Side-chain edits in a minibinder against response regulator rcp1

The target is response regulator rcp1 from Pirellulaceae, with the sequence: MMDETKSLRILLIEDAEFEAEVFQRALRSCDFAHSMVRVANGEDALSLLRRERGYEDAEMPHVVLLDLHLPKMSGRDVLQAIRSDASLAHLFVIVCSASEEPNDVKQCYQASANAYITKPLGIVALREMMNKLGDFLLTVATLPPR

The starting minibinder has the sequence: SEEYIEELANEGLPSIKDLDDKSKEVIEFAYFTIKQEGKGLSDEEIKDLIKELNEILEKQGLKYRLYFKNGKIYLKDLKSKKEVEIKIN

Folding the sequences together gives this model.
Amino acid sequence: MMDETKSLRILLIEDAEFEAEVFQRALRSCDFAHSMVRVANGEDALSLLRRERGYEDAEMPHVVLLDLHLPKMSGRDVLQAIRSDASLAHLFVIVCSASEEPNDVKQCYQASANAYITKPLGIVALREMMNKLGDFLLTVATLPPR
Amino acid sequence: SEEYIEELANEGLPSIKDLDDKSKEVIEFAYFTIKQEGKGLSDEEIKDLIKELNEILEKQGLKYRLYFKNGKIYLKDLKSKKEVEIKIN
Repeated sequence: MMDETKSLRILLIEDAEFEAEVFQRALRSCDFAHSMVRVANGEDALSLLRRERGYEDAEMPHVVLLDLHLPKMSGRDVLQAIRSDASLAHLFVIVCSASEEPNDVKQCYQASANAYITKPLGIVALREMMNKLGDFLLTVATLPPR
Repeated sequence: SEEYIEELANEGLPSIKDLDDKSKEVIEFAYFTIKQEGKGLSDEEIKDLIKELNEILEKQGLKYRLYFKNGKIYLKDLKSKKEVEIKIN
């Protein structure tokens, strides 16, 4: 913060094209610098995080936005894989799900999700949430080194 | 859920039930956003929100658009020219 403006690196793991578009639109109006990479499935997400299979030059994200409903490898499987990998276990993972069931929320936190967001969010609410996240992570928190 | 689709169809947009599931989800998102986030917005903020939602509808290939007229929000079927007011809760 003191020396230069930091940019929040975001990995969005979301298979639905229109939902990814909503995130992109919300972020364009946010008050903080950012970059976002979207992958549409868990396999590509893990390849990116591990810098494999065409992702060798990928930057490690500060925050992962993880949809639970993904093709093939579920979002819960992705979360488990992240937490079981010592090089990734530190990542800040926000789970996004349509479920409001208390047990579903509890299970995600028990699996060491850092936060749980219930879908759907409108564009304004999503923008406000991303601004709050960016403010906390870029001005209050100390981000992990690259 | 299809609750919003049924409401819109019954109120004057019956062809909306013929959309595929992905298109229905986009419509439901637009309806939800207006219902939840339209309350408390100024007229200018509503127009900005509608512009954003209409760009999403267009990109997804849907022939439905939102309009702000006389302090009210309408969803219009561009093919039939029928429209329904979306009442803000």

Nothing here has been assayed; all structures and effects on binding are a model's predictions.

According to the structural model, the first mutant, Val26Phe with Lys59Tyr, binds less well than the starting design. Phe26 keeps the contact with target Phe18 and also reaches target Glu21, but uncharged Tyr59 cannot keep the lysine's salt bridge to that glutamate. Binder Gln60 also leaves target Phe18. These losses may outweigh a new salt bridge from binder Lys22 to target Glu17. The starting design remains the reference, meaning the best design so far, from which each mutant is made and against which it is judged.

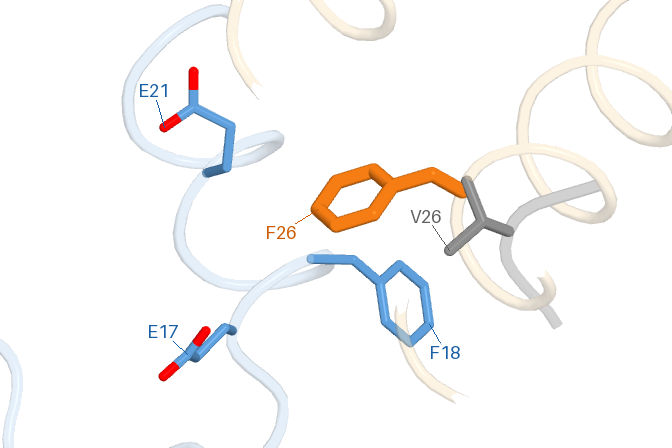
Val26Phe is shown with target Glu17, Phe18 and Glu21, the old side chain in gray, the new in orange and the target's residues in blue. These views use one predicted model apiece and draw its polar contacts as dashes; the text goes by what most predictions agree on, which may be fewer bonds.

Phe29Leu with Phe32Glu, both in helix 3, seems to hurt predicted binding severely. Phe29 lies against target Phe18, Val22 and Ile123, whereas leucine meets only Val22 and Gly122. Glu32 retains target Leu121 but loses Pro120. Removing two rings from this largely nonpolar surface is the likely cost, though their shares cannot be separated.

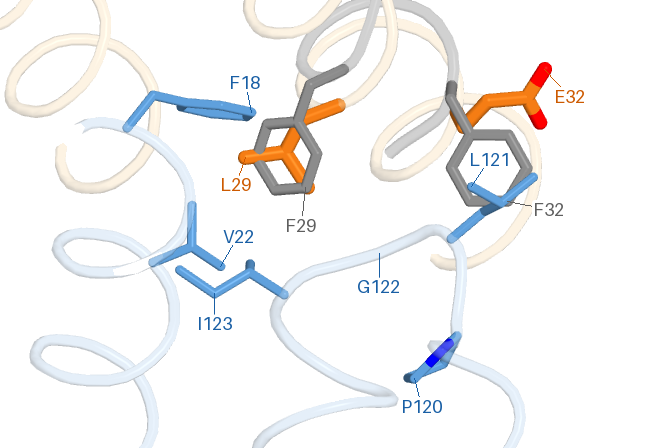
Phe29Leu and Phe32Glu appear with target Phe18, Val22 and Pro120 through Ile123.

For Phe29Val, Glu37Asp, Lys59Glu and Gln60Met together, the computed verdict is strongly unfavorable. The model cannot place this mutant reliably, so only the old contacts offer clues. Glu37 hydrogen-bonds to the backbone of target Ile123, Val124 and Ala125, which the shorter aspartate may struggle to reach. Valine offers less surface than Phe29, and Glu59 could repel target Glu21.

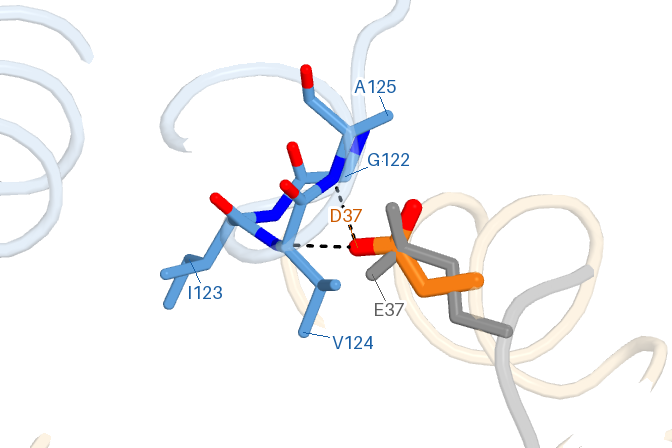
Glu37Asp is drawn beside target Gly122 through Ala125.

In the model, Glu52Tyr with Ile56Val greatly decreases binding, and no dependable complex emerges. Both original residues meet target Arg25 from helix 4, Glu52 through a salt bridge and Ile56 through packing. Removing the charge while shortening its neighbor plausibly loosens the hold on that arginine.

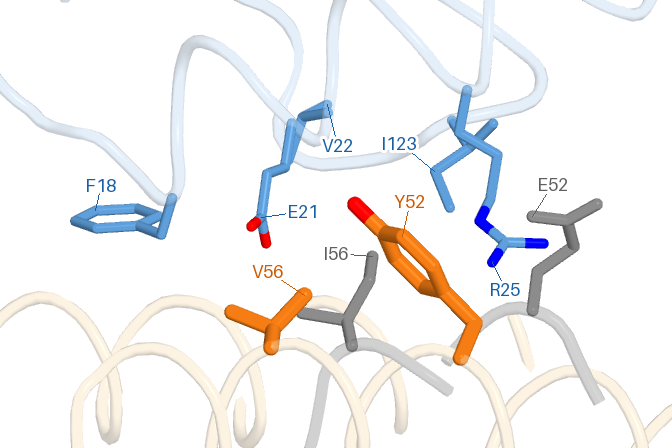
Glu52Tyr and Ile56Val appear with target Phe18, Glu21, Val22, Arg25 and Ile123.

The loop edits Gly38Ala and Leu41Phe seem to help predicted binding. Leu41 has no lasting contact with the target, but the larger Phe41 reaches target Val124, while position 38 makes none in either form. Nearby, binder Phe29 gains target Leu121 and Gly122, and binder Phe32 replaces Thr33 against that glycine. Wider nonpolar coverage of the target loop probably explains the gain. This mutant becomes the reference.

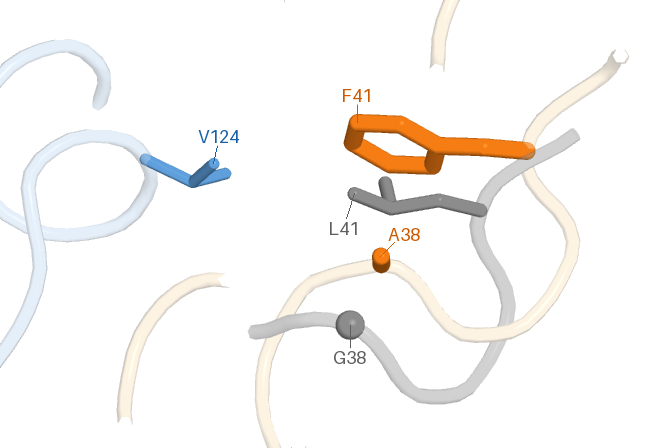
Leu41Phe and Gly38Ala are shown with target Val124.

Looking at Thr33Val with Gln60Phe, the predicted binding verdict is favorable. Gln60 touches only target Phe18, whereas Phe60 spreads across Glu17, Phe18 and Glu21. Thr33, which in the reference hydrogen-bonds to the backbone of target Ile123, gives way to a valine that simply rests against that residue. The new ring may more than repay both the lost bond and the withdrawal of binder Phe29 and Phe32 from target Leu121. Both edits are carried forward.

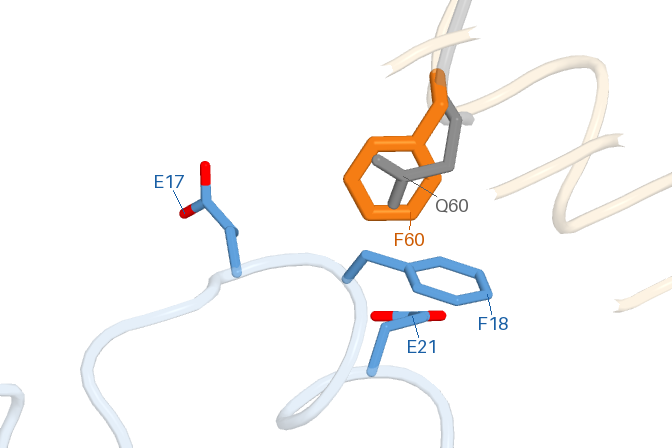
Gln60Phe is shown with target Glu17, Phe18 and Glu21.

According to the model, combining Val26Ile, Glu37Arg, Glu55Asp and Ile56Thr sharply decreases binding and leaves the binder's placement uncertain. Arginine cannot accept backbone hydrogen bonds as Glu37 does. Asp55 has less reach toward target Arg25, and Thr56 offers less nonpolar surface to target Phe18 and Arg25. Any of these could contribute.

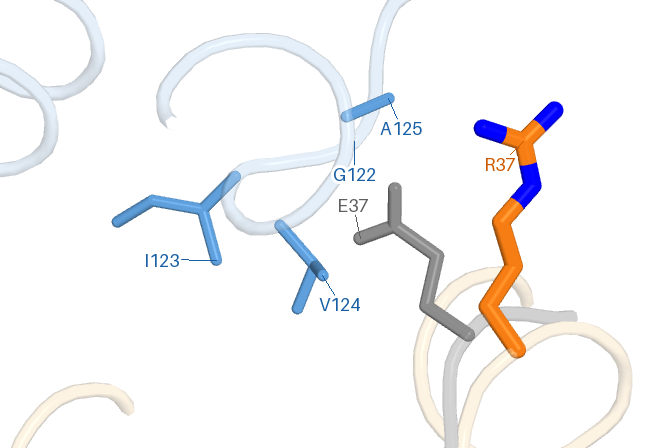
Glu37Arg, laid onto the reference pose, appears with target Gly122 through Ala125.

Val33Ile with Ile56Lys appears to hurt modelled binding badly. The binder sits differently, with residue 33 moving from target Ile123 to Arg25. Lys56 trades the isoleucine's packing against target Phe18 and Arg25 for a salt bridge to Glu21, which apparently does not make up for the original fit.

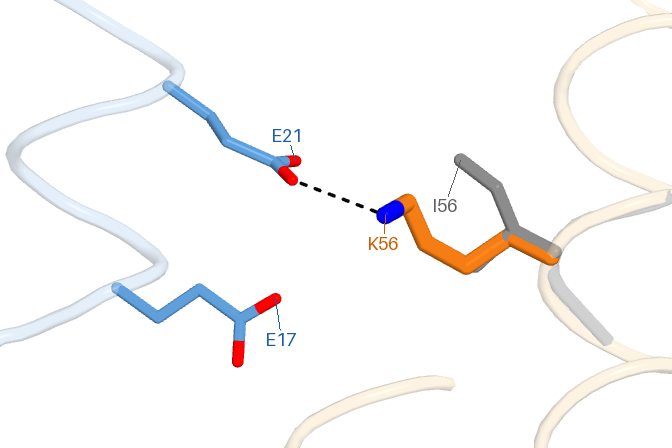
Ile56Lys is shown with target Glu17 and Glu21, the old binder laid onto the new pose.

For Glu52Val with Ile56Gln, the predicted verdict is strongly unfavorable, and the model settles on no trustworthy arrangement. In the reference, Glu52 touches target Arg25 and Ile123 and forms a salt bridge with Arg127. Valine cannot pair with an arginine, and polar Gln56 is probably a poor substitute for isoleucine beside target Phe18.

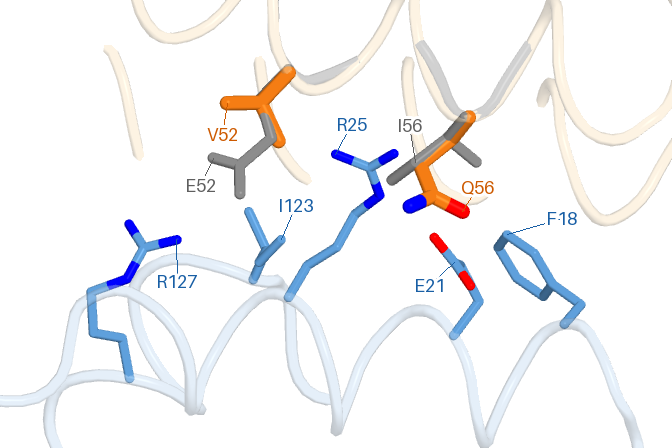
Ile56Gln and Glu52Val, laid onto the reference pose, appear with target Phe18, Glu21, Arg25, Ile123 and Arg127.

The model indicates that Leu8Ile, Glu25Lys, Val33Thr and Ser80Thr together increase binding. The restored Thr33 hydroxyl again bonds to the backbone of target Ile123. Lys25 only grazes target Phe18, where Glu25 packed, but the edit removes a negative charge close to target Glu19. Binder Phe29 and Phe32 regain target Leu121, and binder Glu52 exchanges its contact with target Ile123 for a salt bridge to Arg25. Positions 8 and 80 make no persistent contact, so the hydrogen bond and eased repulsion are the likelier causes. All four edits enter the reference.

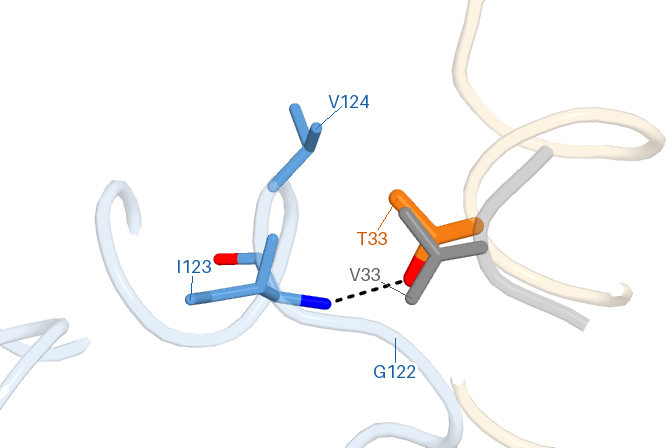
Val33Thr is drawn with target Gly122, Ile123 and Val124.

Taken together, Phe29His, Glu55Asp, Lys59Ala and Phe60Trp seem to matter little for predicted binding. His29 keeps all the old ring's partners except target Leu121 and bonds to the Ile123 backbone, while Trp60 preserves its position's packing and adds a hydrogen bond to target Glu21. However, binder residues 52 and 55 lose their salt bridges to target Arg25, and residue 59 loses its bridge to target Glu21. Binder Thr33 and Glu37 also release the Ile123 backbone, the latter bonding to target Gly122 instead. Gains and losses may cancel, and the reference stands.

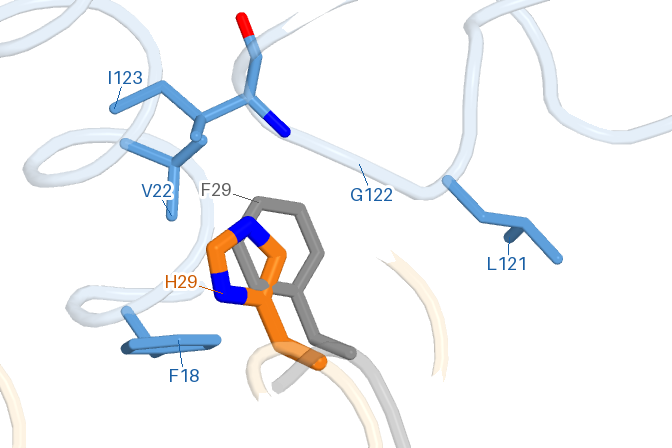
Phe29His appears with target Phe18, Val22 and Leu121 through Ile123.

Looking at Glu3Arg with Ile16Val, the computed verdict is neutral. These positions, in helices 1 and 2, have no consistent target contact before or after, and neither edit is kept.

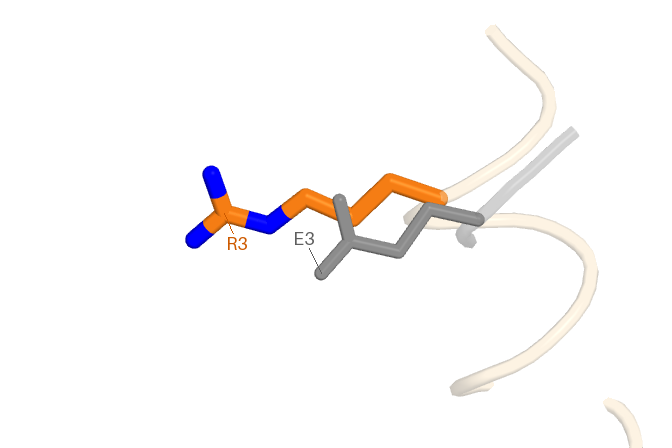
Glu3Arg is shown with no target residue near enough to draw.

According to the structural model, Lys22Glu, Thr33Ile, Phe60Glu and Leu62Ile together greatly decrease binding. The pose changes, and Ile33, lacking a hydroxyl, leaves the backbone of target Ile123 for Arg25. Glu60 retains only target Phe18, while residue 22, previously without a stable partner, brings a like charge near target Glu19. Position 62 stays unengaged. The added acids probably suit this acidic stretch of the target poorly.

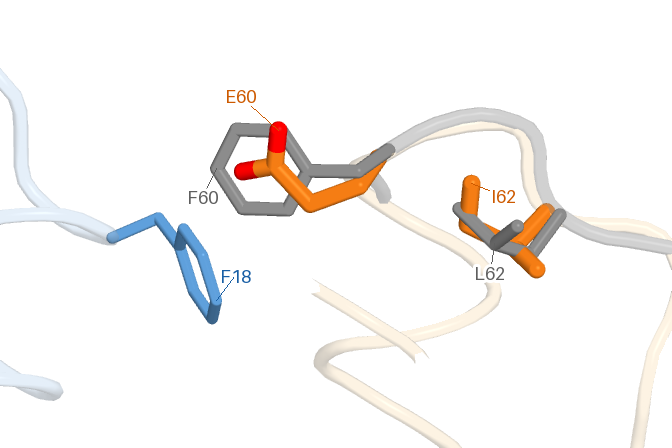
Phe60Glu and Leu62Ile appear with target Phe18, the old binder laid onto the new pose.

Ile56Lys with Phe60Tyr seems to hurt binding in the prediction. Lys56 again abandons target Phe18 and Arg25 to pair with Glu21 in an altered pose, and Tyr60 keeps target Phe18 but loses Glu17 and Glu21. The recurrence suggests that lysine here draws the binder out of position, although it is never tested alone.

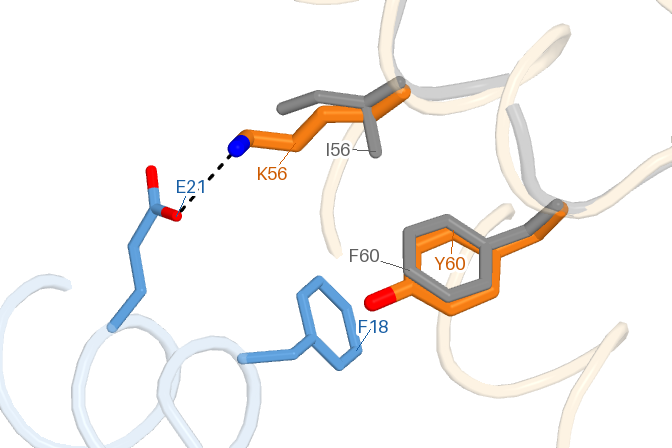
Phe60Tyr and Ile56Lys appear with target Phe18 and Glu21, the old binder laid onto the new pose.

For Ile16Val with Lys22Asp, the predicted verdict is neutral. Neither position engages the target steadily in either form, so reversing the charge at binder position 22 appears tolerable here. The reference is unchanged.

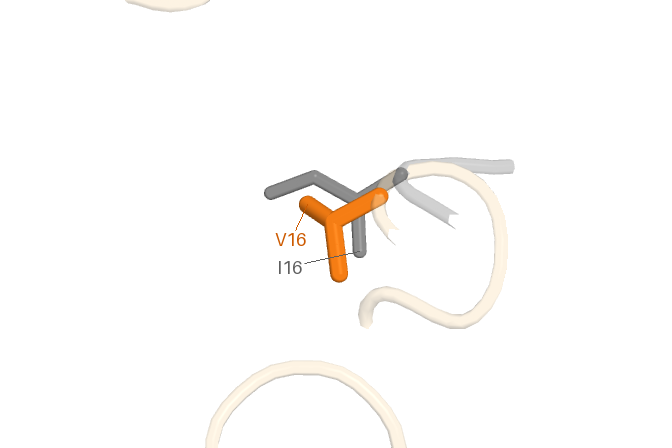
Ile16Val is shown with no target residue within drawing distance.

In the model, Glu37Ser, Phe41Trp, Glu55Asp and Phe60Leu together decrease binding steeply. The short Ser37 still touches target Val124 but makes none of the glutamate's backbone hydrogen bonds, probably a major loss. Trp41 keeps target Val124 and Asp55 keeps the salt bridge to target Arg25, whereas Leu60 loses target Glu21. Binder Phe29 and Phe32 also shed some loop contact, and binder Glu52 no longer pairs with target Arg25.

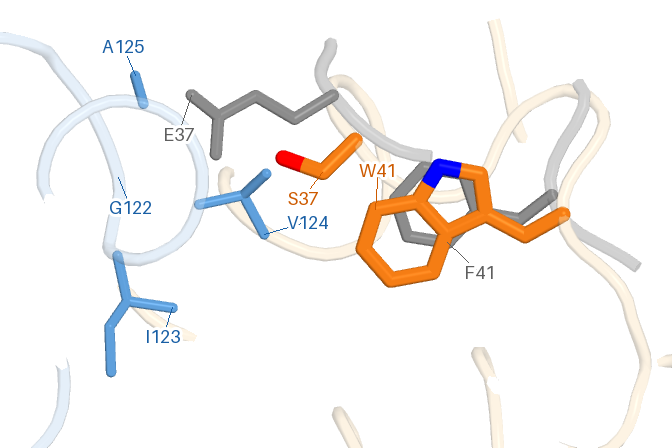
Glu37Ser and Phe41Trp are drawn with target Gly122 through Ala125.

Glu37Arg with Lys59Glu seems to hurt computed binding severely, leaving no reliable pose to inspect. Both edits reverse a charge. The first removes the carboxylate that holds the target loop's backbone, and the second presumably turns attraction to target Glu21 into repulsion.

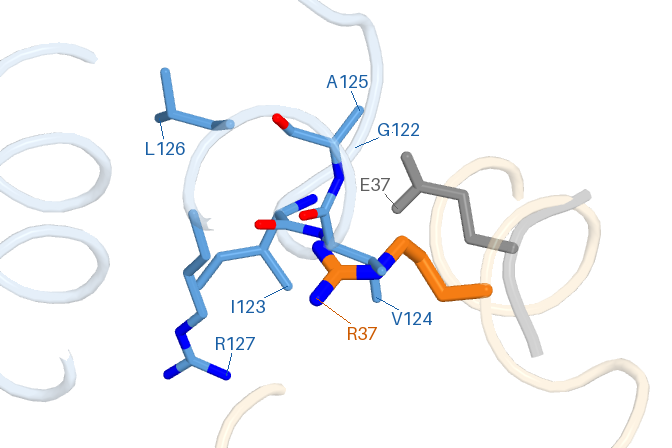
Glu37Arg, laid onto the reference pose, appears with target Gly122 through Arg127.

Looking at Phe41Trp with Phe60Tyr, the predicted verdict is strongly unfavorable. Trp41 still meets target Val124, but Tyr60 again keeps only target Phe18. Binder Phe32 gains target Pro120, while binder Phe29 loses target Leu121, Thr33 loses its backbone bond and Glu52 its salt bridge to target Arg25. The bulkier, more polar rings may unsettle the fit, though the contacts do not fully explain so large a drop.

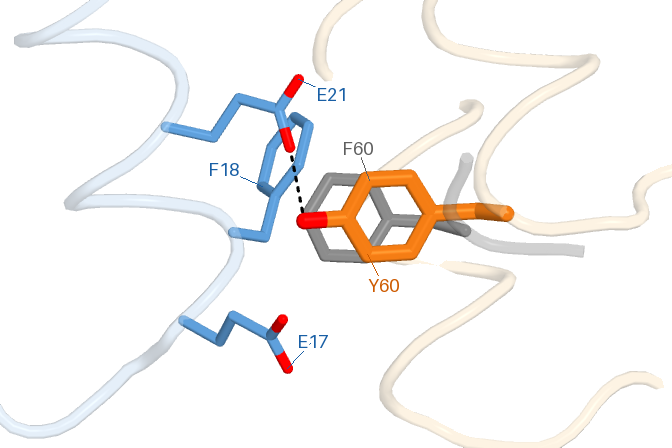
Phe60Tyr is shown with target Glu17, Phe18 and Glu21.

The best design overall is the tenth mutant, which has a confidently modelled interface and is predicted to bind far better than the start. It carries Leu8Ile, Glu25Lys, Gly38Ala, Leu41Phe, Gln60Phe and Ser80Thr, giving the sequence: SEEYIEEIANEGLPSIKDLDDKSKKVIEFAYFTIKQEAKGFSDEEIKDLIKELNEILEKFGLKYRLYFKNGKIYLKDLKTKKEVEIKIN

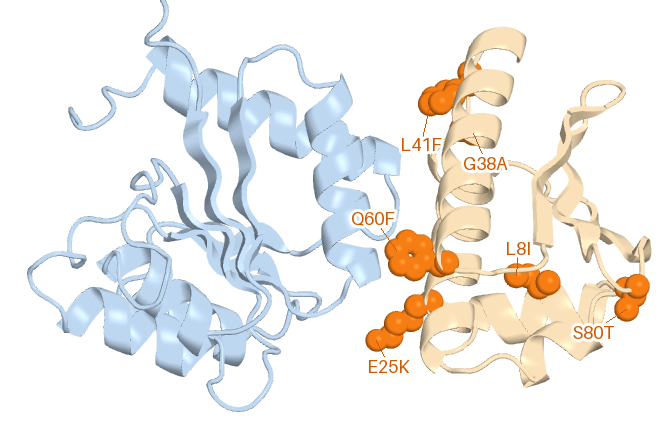
The whole final complex shows the target in pale blue and the binder in pale orange, with side chains that differ from the start as orange spheres.

Since every mutant combines edits, preferences at single positions remain inferences. Against the target's stretch from Leu121 to Ala125, the predictions favor glutamate at binder position 37 and threonine at 33 for backbone hydrogen bonds, although valine is tolerated at 33. They also favor phenylalanines at 29, 32 and 41 to cover the nonpolar surface, with histidine a possible alternative at 29. Around target Phe18, they favor nonpolar binder residues: Val26, Ile56 and a ring at 60, either phenylalanine or perhaps tryptophan. Complementary charges complete the interface, with binder Glu52 and Glu55 facing target Arg25, Glu52 also reaching target Arg127, binder Lys59 facing target Glu21, and binder Lys25 replacing an acid near target Glu19.

The predictions disfavor designs that shorten or reverse the acid at binder position 37, put an aliphatic residue at 29, or remove the charge at 52. They also weigh against smaller or polar residues at 56, isoleucine at 33, tryptophan at 41, and tyrosine or an acid at 59 or 60.